Reading an antibody interface with mandelate racemase

An aspartate on a helix of mandelate racemase sits at the heart of the site considered here, facing arginines and tyrosines from an antibody Fv. The structures are all computed, so every effect on binding drawn from them is a prediction rather than a measurement.

The target sequence: MSMPHPVDTELDLNHSRIRDSSIRSIELFQLDRLAYQTIQGAAAAQDRTACLLKISSSGVNGWGLCALPVREPQFDFIKWTSVFGKLKGTSVADAIHFVHEHHSDWGLERYTAGKASLMDLASQYEGGRFFSRQSEVCNGLERSYLIDHSDRYFSFL

The starting antibody: VH: QVQLQQSGPRLVRPSQTLSLTCAISGDSISSSDSSLSWIRQSPSRGLEWLGRTYLGPYRENEYAVSVKSRITVNPDTSRNQFTLQLNSVTPEDTALYYCARRDYNIQGERSYYWGQGTLVTVSS VL: QSALTQPASVSGSPGQSITISCTGTSSEVGNGEKVTWYQQHPDKAPKVLLYYVSKRPSGVSSRFSGSKSGNTASLTISGLQAEDQADYHCSSYSGSTGSVFGGGTKLTVL

Computed backbone of the complex, before any changes:
């Protein structure tokens, strides 16, 4: 077991809402170039196909980005992203622990998106003090927009 | 049930502005997860998407390159309708115009609704 | 003109299966799953038959099916019926090109 990532030392992962709130839905978007630039900024260069992960609990969302290995033989978006379905129905705290424990077999990109989305979600129970511009933009985009600007979409609703 | 009812002029002179209205009944235009579009059809161009709007906080309209400099799509939430405004029309803008709505329900299923179509002729 | 290539016409007899193709670029068809098929009877608005290449909205007969191979999407109509005589359109959407339509295919039921 690797050590916990220290980046969010200001979050109290024992906070009751983080421990008690369950993940209700998970959505995966293989973003096109326009959506990626809308989220990351118009000047953002995209040299890899991006996946946006949305994790929702009790009316709030957490967002994470990663790169997709679309150039690998036999890449299948649904199969590759299906690991995130294991988070549905778990508490936010347990989901964070689960993603950390699966760092090696999920690989860096799924770990990065999973951890980022869950930490973003968790921060909202502490009054949104760590709310990023990315999260603010994503929360302002309708699901219709995100789906329209995704080459592929998959969900655990 | 959701229904889209179009209204607007059927004859417009060149250089004028074409304005069409799409009224929505059976549901609110402010419903999340909807996209609202205008599409036209002519013998020479077939079906042509003109523009799309989304009603989230970062309200972003998207327009086809061919009309981008002349088109505006305006939602009007208080009247539960949205409009197309196409400036500086020419006879090449003669077409059958449709408004359309696409919804997602809570199960992720898509529903599609189309207006009845308005044939607009641009001529002197 | 349209960015997607469809045959101008196809025909079939009642009970047969027919296939209508829609070919574009890798950015339009090959790399994504955002192909939509429409049926349009004379003097009526288009009706969506399939979205995401192969998914049917509620109320669309299972006789309509879709697939994609390479840069070509296909609509298959099985058990052809007289009321299937109509125009059929495909469309795709990408962030770089927006929404684009094929030129349409007239289906004649013999």

Antibody residues carry H: for the heavy chain or L: for the light chain, and target residues have no prefix. Numbering runs sequentially along each chain, without an antibody numbering scheme.

At the start, that aspartate, D148, forms salt bridges with H:R52 and H:R102 and a hydrogen bond with H:Y54. CDR-H2 also follows the target from E136 to E142, while the light chain reaches I147 through Y153. Each mutant is compared with its parent, the best design so far.

What happens with Y to L at position H:54, in CDR-H2?

Result: Predicted affinity is much lower. The tyrosine lies against S144 and Y145 while hydrogen bonding to D148, and the mutant cannot be placed reliably on the target. Leucine has neither ring nor hydroxyl, so it probably replaces neither role.

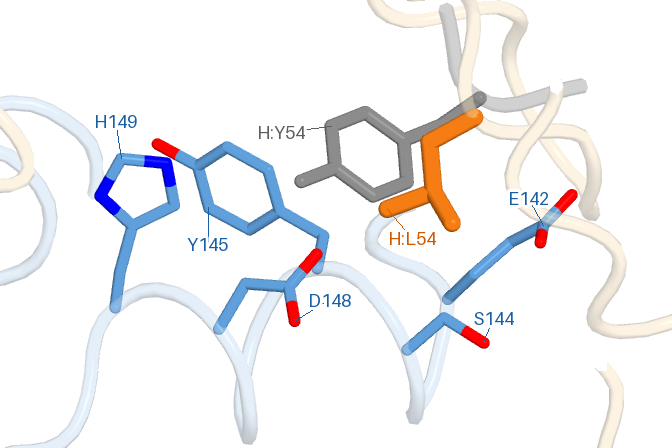
Y to L at position H:54, overlaid on the parent's pose near S144, Y145 and D148, with the old side chain gray, the new one orange and target residues blue. The close-ups each come from a single predicted structure, whose polar contacts are dashed; the discussion ignores those that don't recur across predictions.

How about D to Q at position H:33, in CDR-H1, with Y to F at position H:104, in CDR-H3?

Result: The mutant ranks lower. In the parent, H:D33 makes a salt bridge with R143 and a backbone hydrogen bond to S144, and H:Y104 rests on S144 and I147. The new arrangement is uncertain. Losing the charge opposite R143 is a plausible cost, but it cannot be separated from losing the tyrosine hydroxyl.

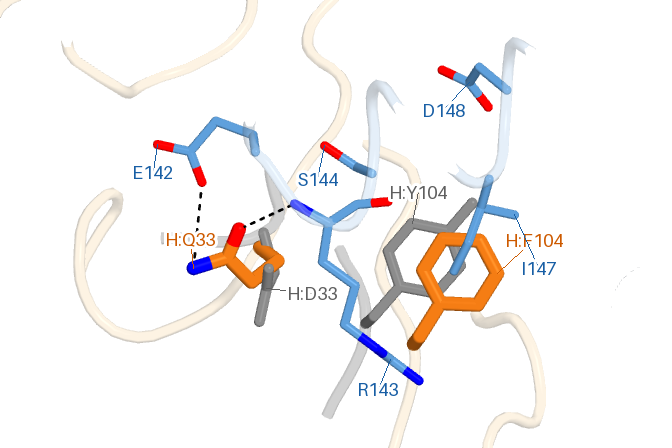
D to Q at position H:33 and Y to F at position H:104, with R143, S144, I147 and D148.

What follows from Y to E at position H:54 plus G to N at position L:32, in CDR-L1?

Result: The pair is expected to reduce affinity. No dependable pose emerges, but glutamate would trade the ring's packing and hydrogen bond for a negative charge near D148. L:G32 only grazes D151 and R152, and its share of the effect is unknown.

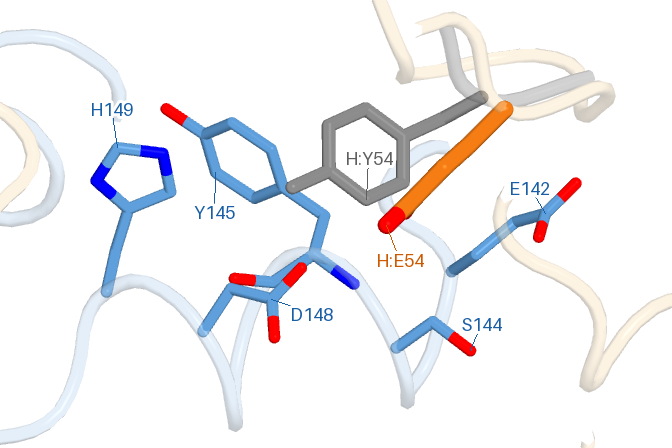
Y to E at position H:54, overlaid on the parent's pose beside S144, Y145 and D148.

What does G to N at position H:56, in CDR-H2, do?

Result: It is predicted to weaken binding greatly. The glycine makes a backbone hydrogen bond to E142, and the asparagine's contacts are unresolved. Glycine allows tight approaches and unusual backbone angles, either of which this loop may need.

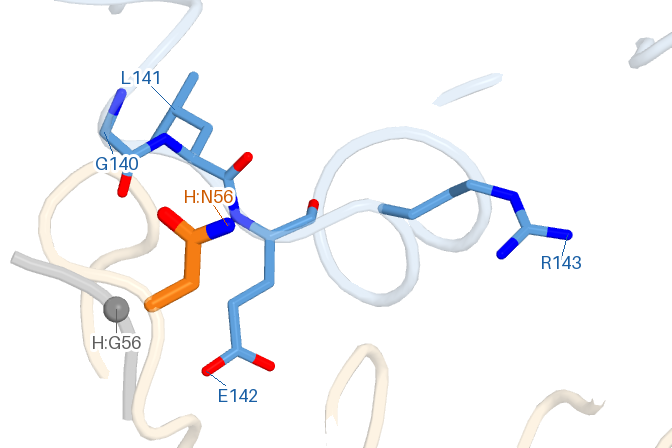
G to N at position H:56, overlaid on the parent's pose near G140, L141 and E142.

And R to Y at position H:52, in the same loop?

Result: This mutant ranks far lower. The arginine pairs with D148 in the parent, whereas the mutant has no trustworthy placement. A neutral, rigid ring cannot form that salt bridge and may also fit the space poorly.

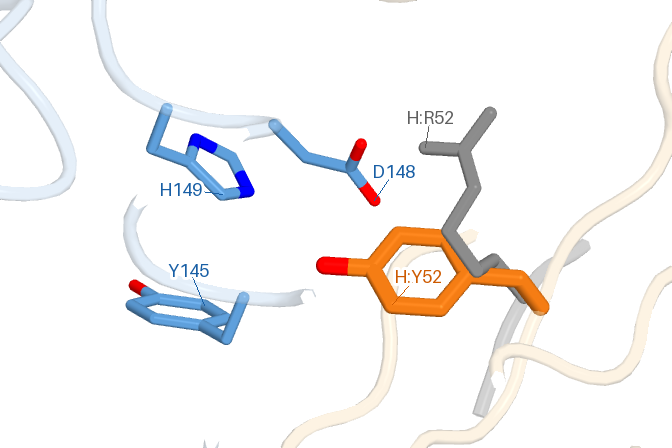
R to Y at position H:52, overlaid on the parent's pose with Y145, D148 and H149.

How does G to L at position H:56 fare?

Result: Predicted affinity is far lower. The model no longer settles on a bound arrangement, leaving the backbone bond to E142 in doubt. Since polar asparagine and nonpolar leucine fare alike, the likely trouble is having a side chain here at all.

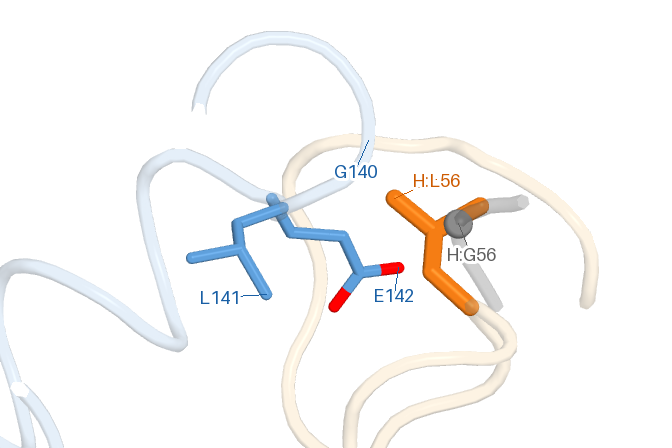
G to L at position H:56, beside G140, L141 and E142.

What if Y to I at position H:54 comes with G to R at position H:56?

Result: Together they are predicted to diminish binding sharply. They replace both the tyrosine that bonds to D148 and the glycine that bonds to E142, and no new contacts can be assigned. Each position has proved sensitive alone, so either could be responsible.

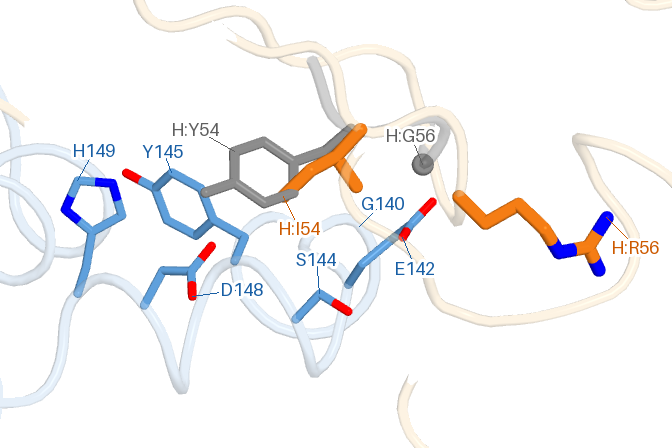
Y to I at position H:54 and G to R at position H:56, overlaid on the parent's pose near E142, Y145 and D148.

Where does Y to T at position H:58, also in CDR-H2, lead?

Result: The mutant ranks higher and replaces the starting design as parent. Tyrosine hydrogen bonds to E136 and touches E136, V137 and G140. Threonine keeps only G140, adding a hydrogen bond between their backbones. Elsewhere, H:E60 settles against L141 and Y145, and H:N105 gains a backbone hydrogen bond to R143. Backbone bonds from H:D33 to S144, H:L55 to E142 and L:E33 to D151 are lost. The smaller residue may let the loop seat more closely.

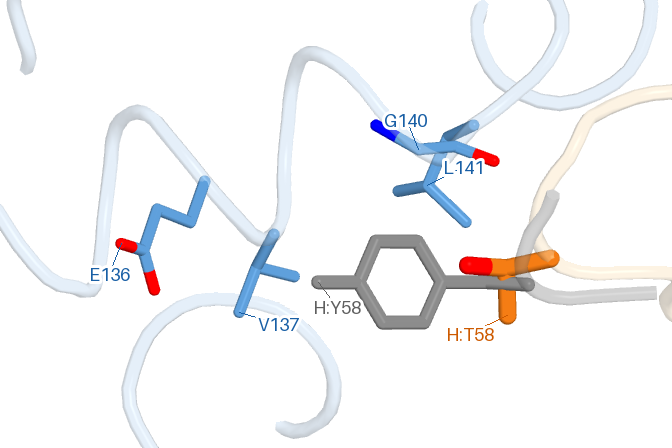
Y to T at position H:58, with E136, V137, G140 and L141.

On this parent, what comes of G to L at position H:56 with G to T at position H:108, in CDR-H3?

Result: The combination is expected to reduce affinity severely. In the parent, H:G56 bonds to E142 and H:G108 just brushes R143, Y153 and L157, but the mutant's position is unclear. Leucine at H:56 is damaging alone, so little can be concluded about H:108.

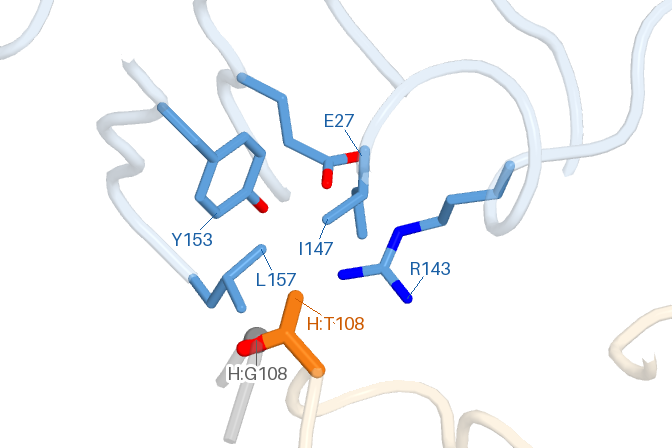
G to T at position H:108, near R143, Y153 and L157.

What about T to V at position H:58 alongside G to R at position H:108?

Result: This pair ranks much lower. Without a reliable pose, the fate of threonine's contacts with G140 is unknown. Valine has a similar shape but no hydroxyl, while arginine could bring bulk and like charge near R143. Either substitution might account for the drop.

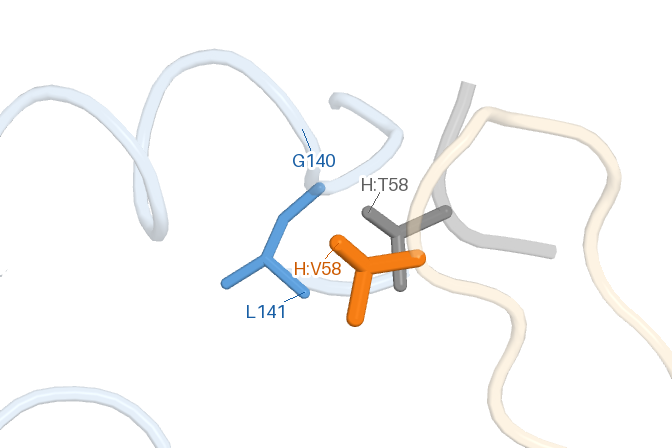
T to V at position H:58, beside G140 and L141.

What is the effect of P to H at position H:57, in CDR-H2?

Result: It is predicted to weaken binding. Histidine touches G140 as proline does, but H:T58 loses its packing and backbone bond there, and H:E60 leaves L141. Proline's rigidity probably holds the loop in a shape that serves its neighbours.

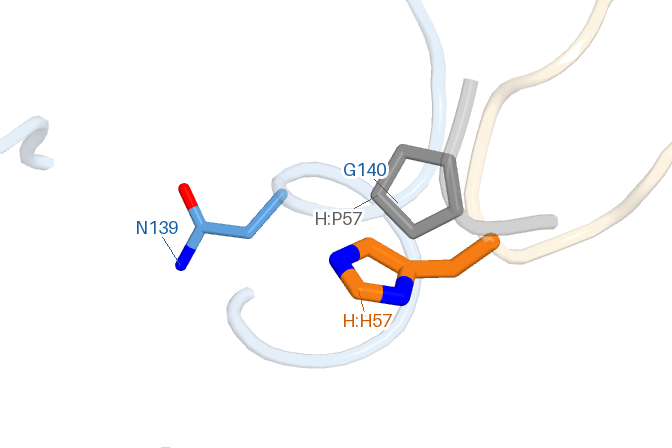
P to H at position H:57, with N139 and G140.

How do L to N at position H:55, in CDR-H2, and Y to N at position H:104 play out together?

Result: Predicted affinity is lower. Either residue at H:55 only skims E142. At H:104, packing against S144 and I147 and this parent's hydrogen bond to D148 give way to a hydrogen bond to S144. H:D33 regains its backbone bond to S144, but L:E33 loses its salt bridge with R152. The missing ring is the likelier cause, though it is not tested alone.

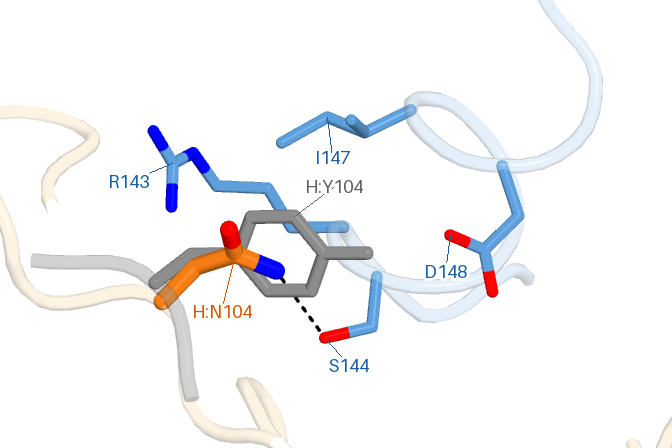
Y to N at position H:104, among R143, S144, I147 and D148.

What should we expect from S to Y at position H:35, in CDR-H1?

Result: The substitution is predicted to diminish binding greatly. Serine makes only glancing contact with S144 and D148, and the tyrosine mutant yields no credible complex. Light contact need not mean spare room, and a large ring probably crowds the helix.

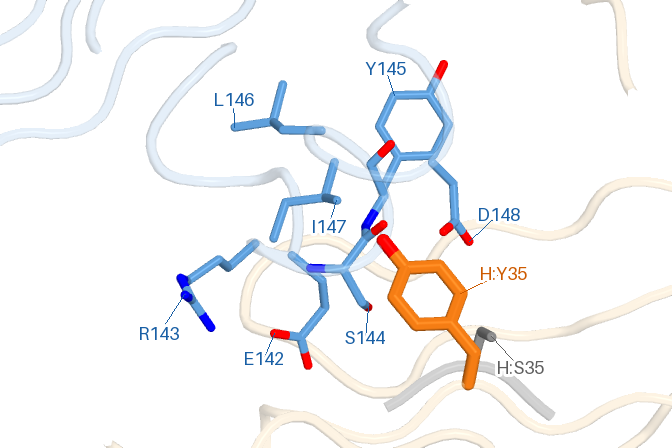
S to Y at position H:35, overlaid on the parent's pose along E142 through D148.

What happens with E to F at position H:60, in CDR-H2, and N to H at position H:105, in CDR-H3?

Result: The pair is expected to enhance affinity, and both pass into the new parent. Glutamate touches L141 and Y145, whereas phenylalanine touches only Y145. Histidine keeps the backbone bond to R143. H:Y104 gains packing against D148 as L:Y93 loses it, and L:K34 gives up salt bridges with D32 and D151. A nonpolar residue may suit the surface facing H:60, but the contacts do not clearly explain the gain, and neither substitution can claim it alone.

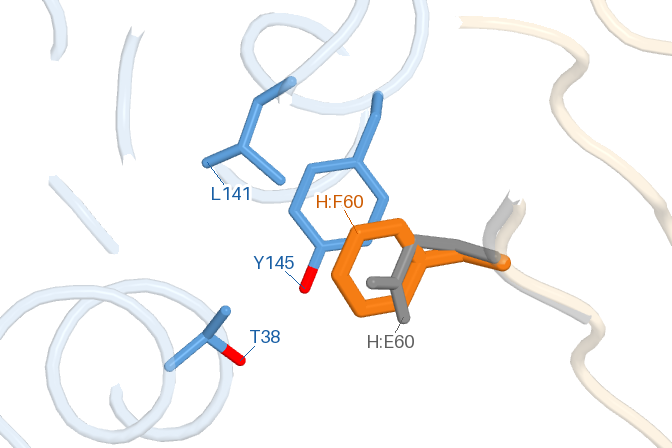
E to F at position H:60, near T38, L141 and Y145.

How does F to I at position H:60 compare?

Result: It is predicted to strengthen binding, and this mutant becomes the parent. Isoleucine keeps Y145 and also reaches L141. It seems to combine the fit of glutamate, which touches both, with the nonpolar character of phenylalanine.

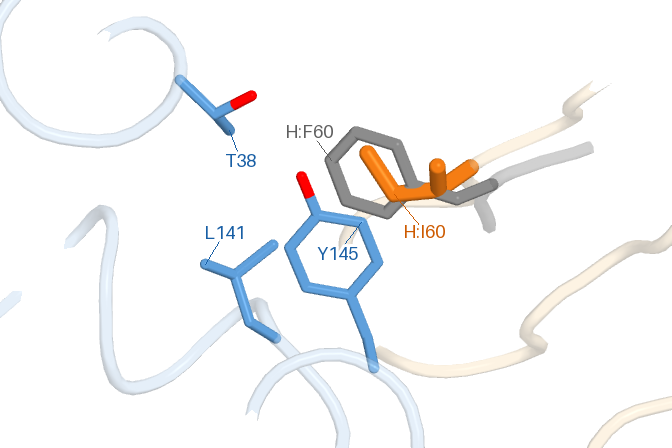
F to I at position H:60, with T38, L141 and Y145.

What does I to E at position H:106, in CDR-H3, bring?

Result: Predicted affinity is essentially unchanged, and the parent stays. Both side chains lie against L157. Glutamate's methylene groups may supply that contact while its charge points toward solvent.

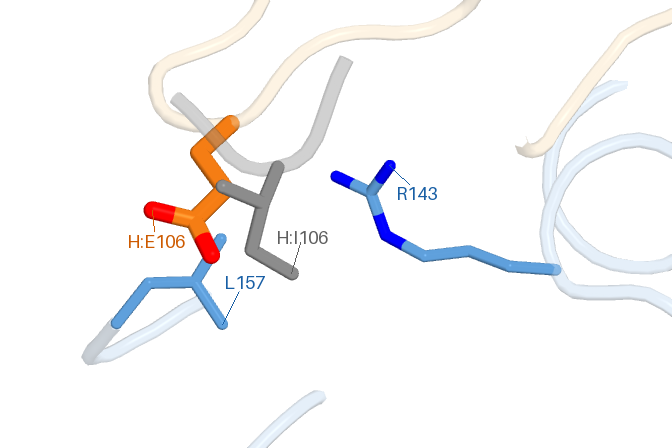
I to E at position H:106, beside R143 and L157.

The best design overall carries Y to T at position H:58, E to I at position H:60 and N to H at position H:105. It ranks far higher than the start, and its interface is modelled with confidence.

Its sequence: VH: QVQLQQSGPRLVRPSQTLSLTCAISGDSISSSDSSLSWIRQSPSRGLEWLGRTYLGPTRINEYAVSVKSRITVNPDTSRNQFTLQLNSVTPEDTALYYCARRDYHIQGERSYYWGQGTLVTVSS VL: QSALTQPASVSGSPGQSITISCTGTSSEVGNGEKVTWYQQHPDKAPKVLLYYVSKRPSGVSSRFSGSKSGNTASLTISGLQAEDQADYHCSSYSGSTGSVFGGGTKLTVL

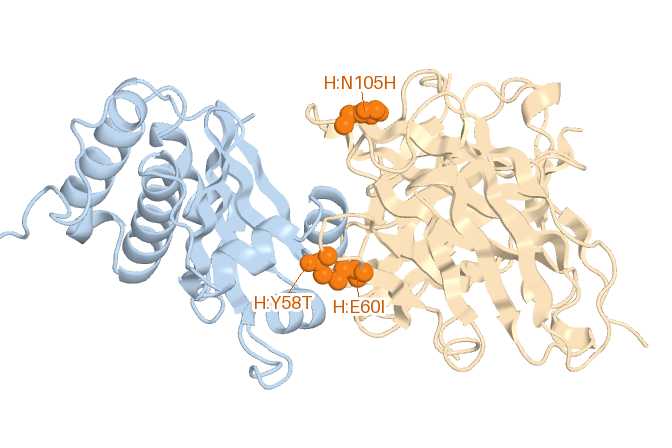
The whole final complex, with the target pale blue, the antibody pale orange and side chains that differ from the start as orange spheres.

So what does this target want from a binder? Around D148, the predictions favor tyrosines at H:54 and H:104, which cover the helix and hydrogen bond to the aspartate, with H:R102 supplying a salt bridge. Arginine is also preferred to tyrosine at H:52, although its starting salt bridge is absent from the final model. H:E62 and L:Y93 hydrogen bond to H149, while L:K34 and L:N31 extend the interface toward S150 and R152, though these residues, like H:R102, are untested.

Along G140 to E142, the predictions favor a CDR-H2 that engages through its backbone, with glycine at H:56, proline at H:57 and threonine at H:58, followed by isoleucine at H:60 against L141 and Y145. H:106 accepts either isoleucine or glutamate. The changes they argue against are a side chain at H:56, a bulky ring at H:35, and the loss of the tyrosine at H:54 or the proline at H:57.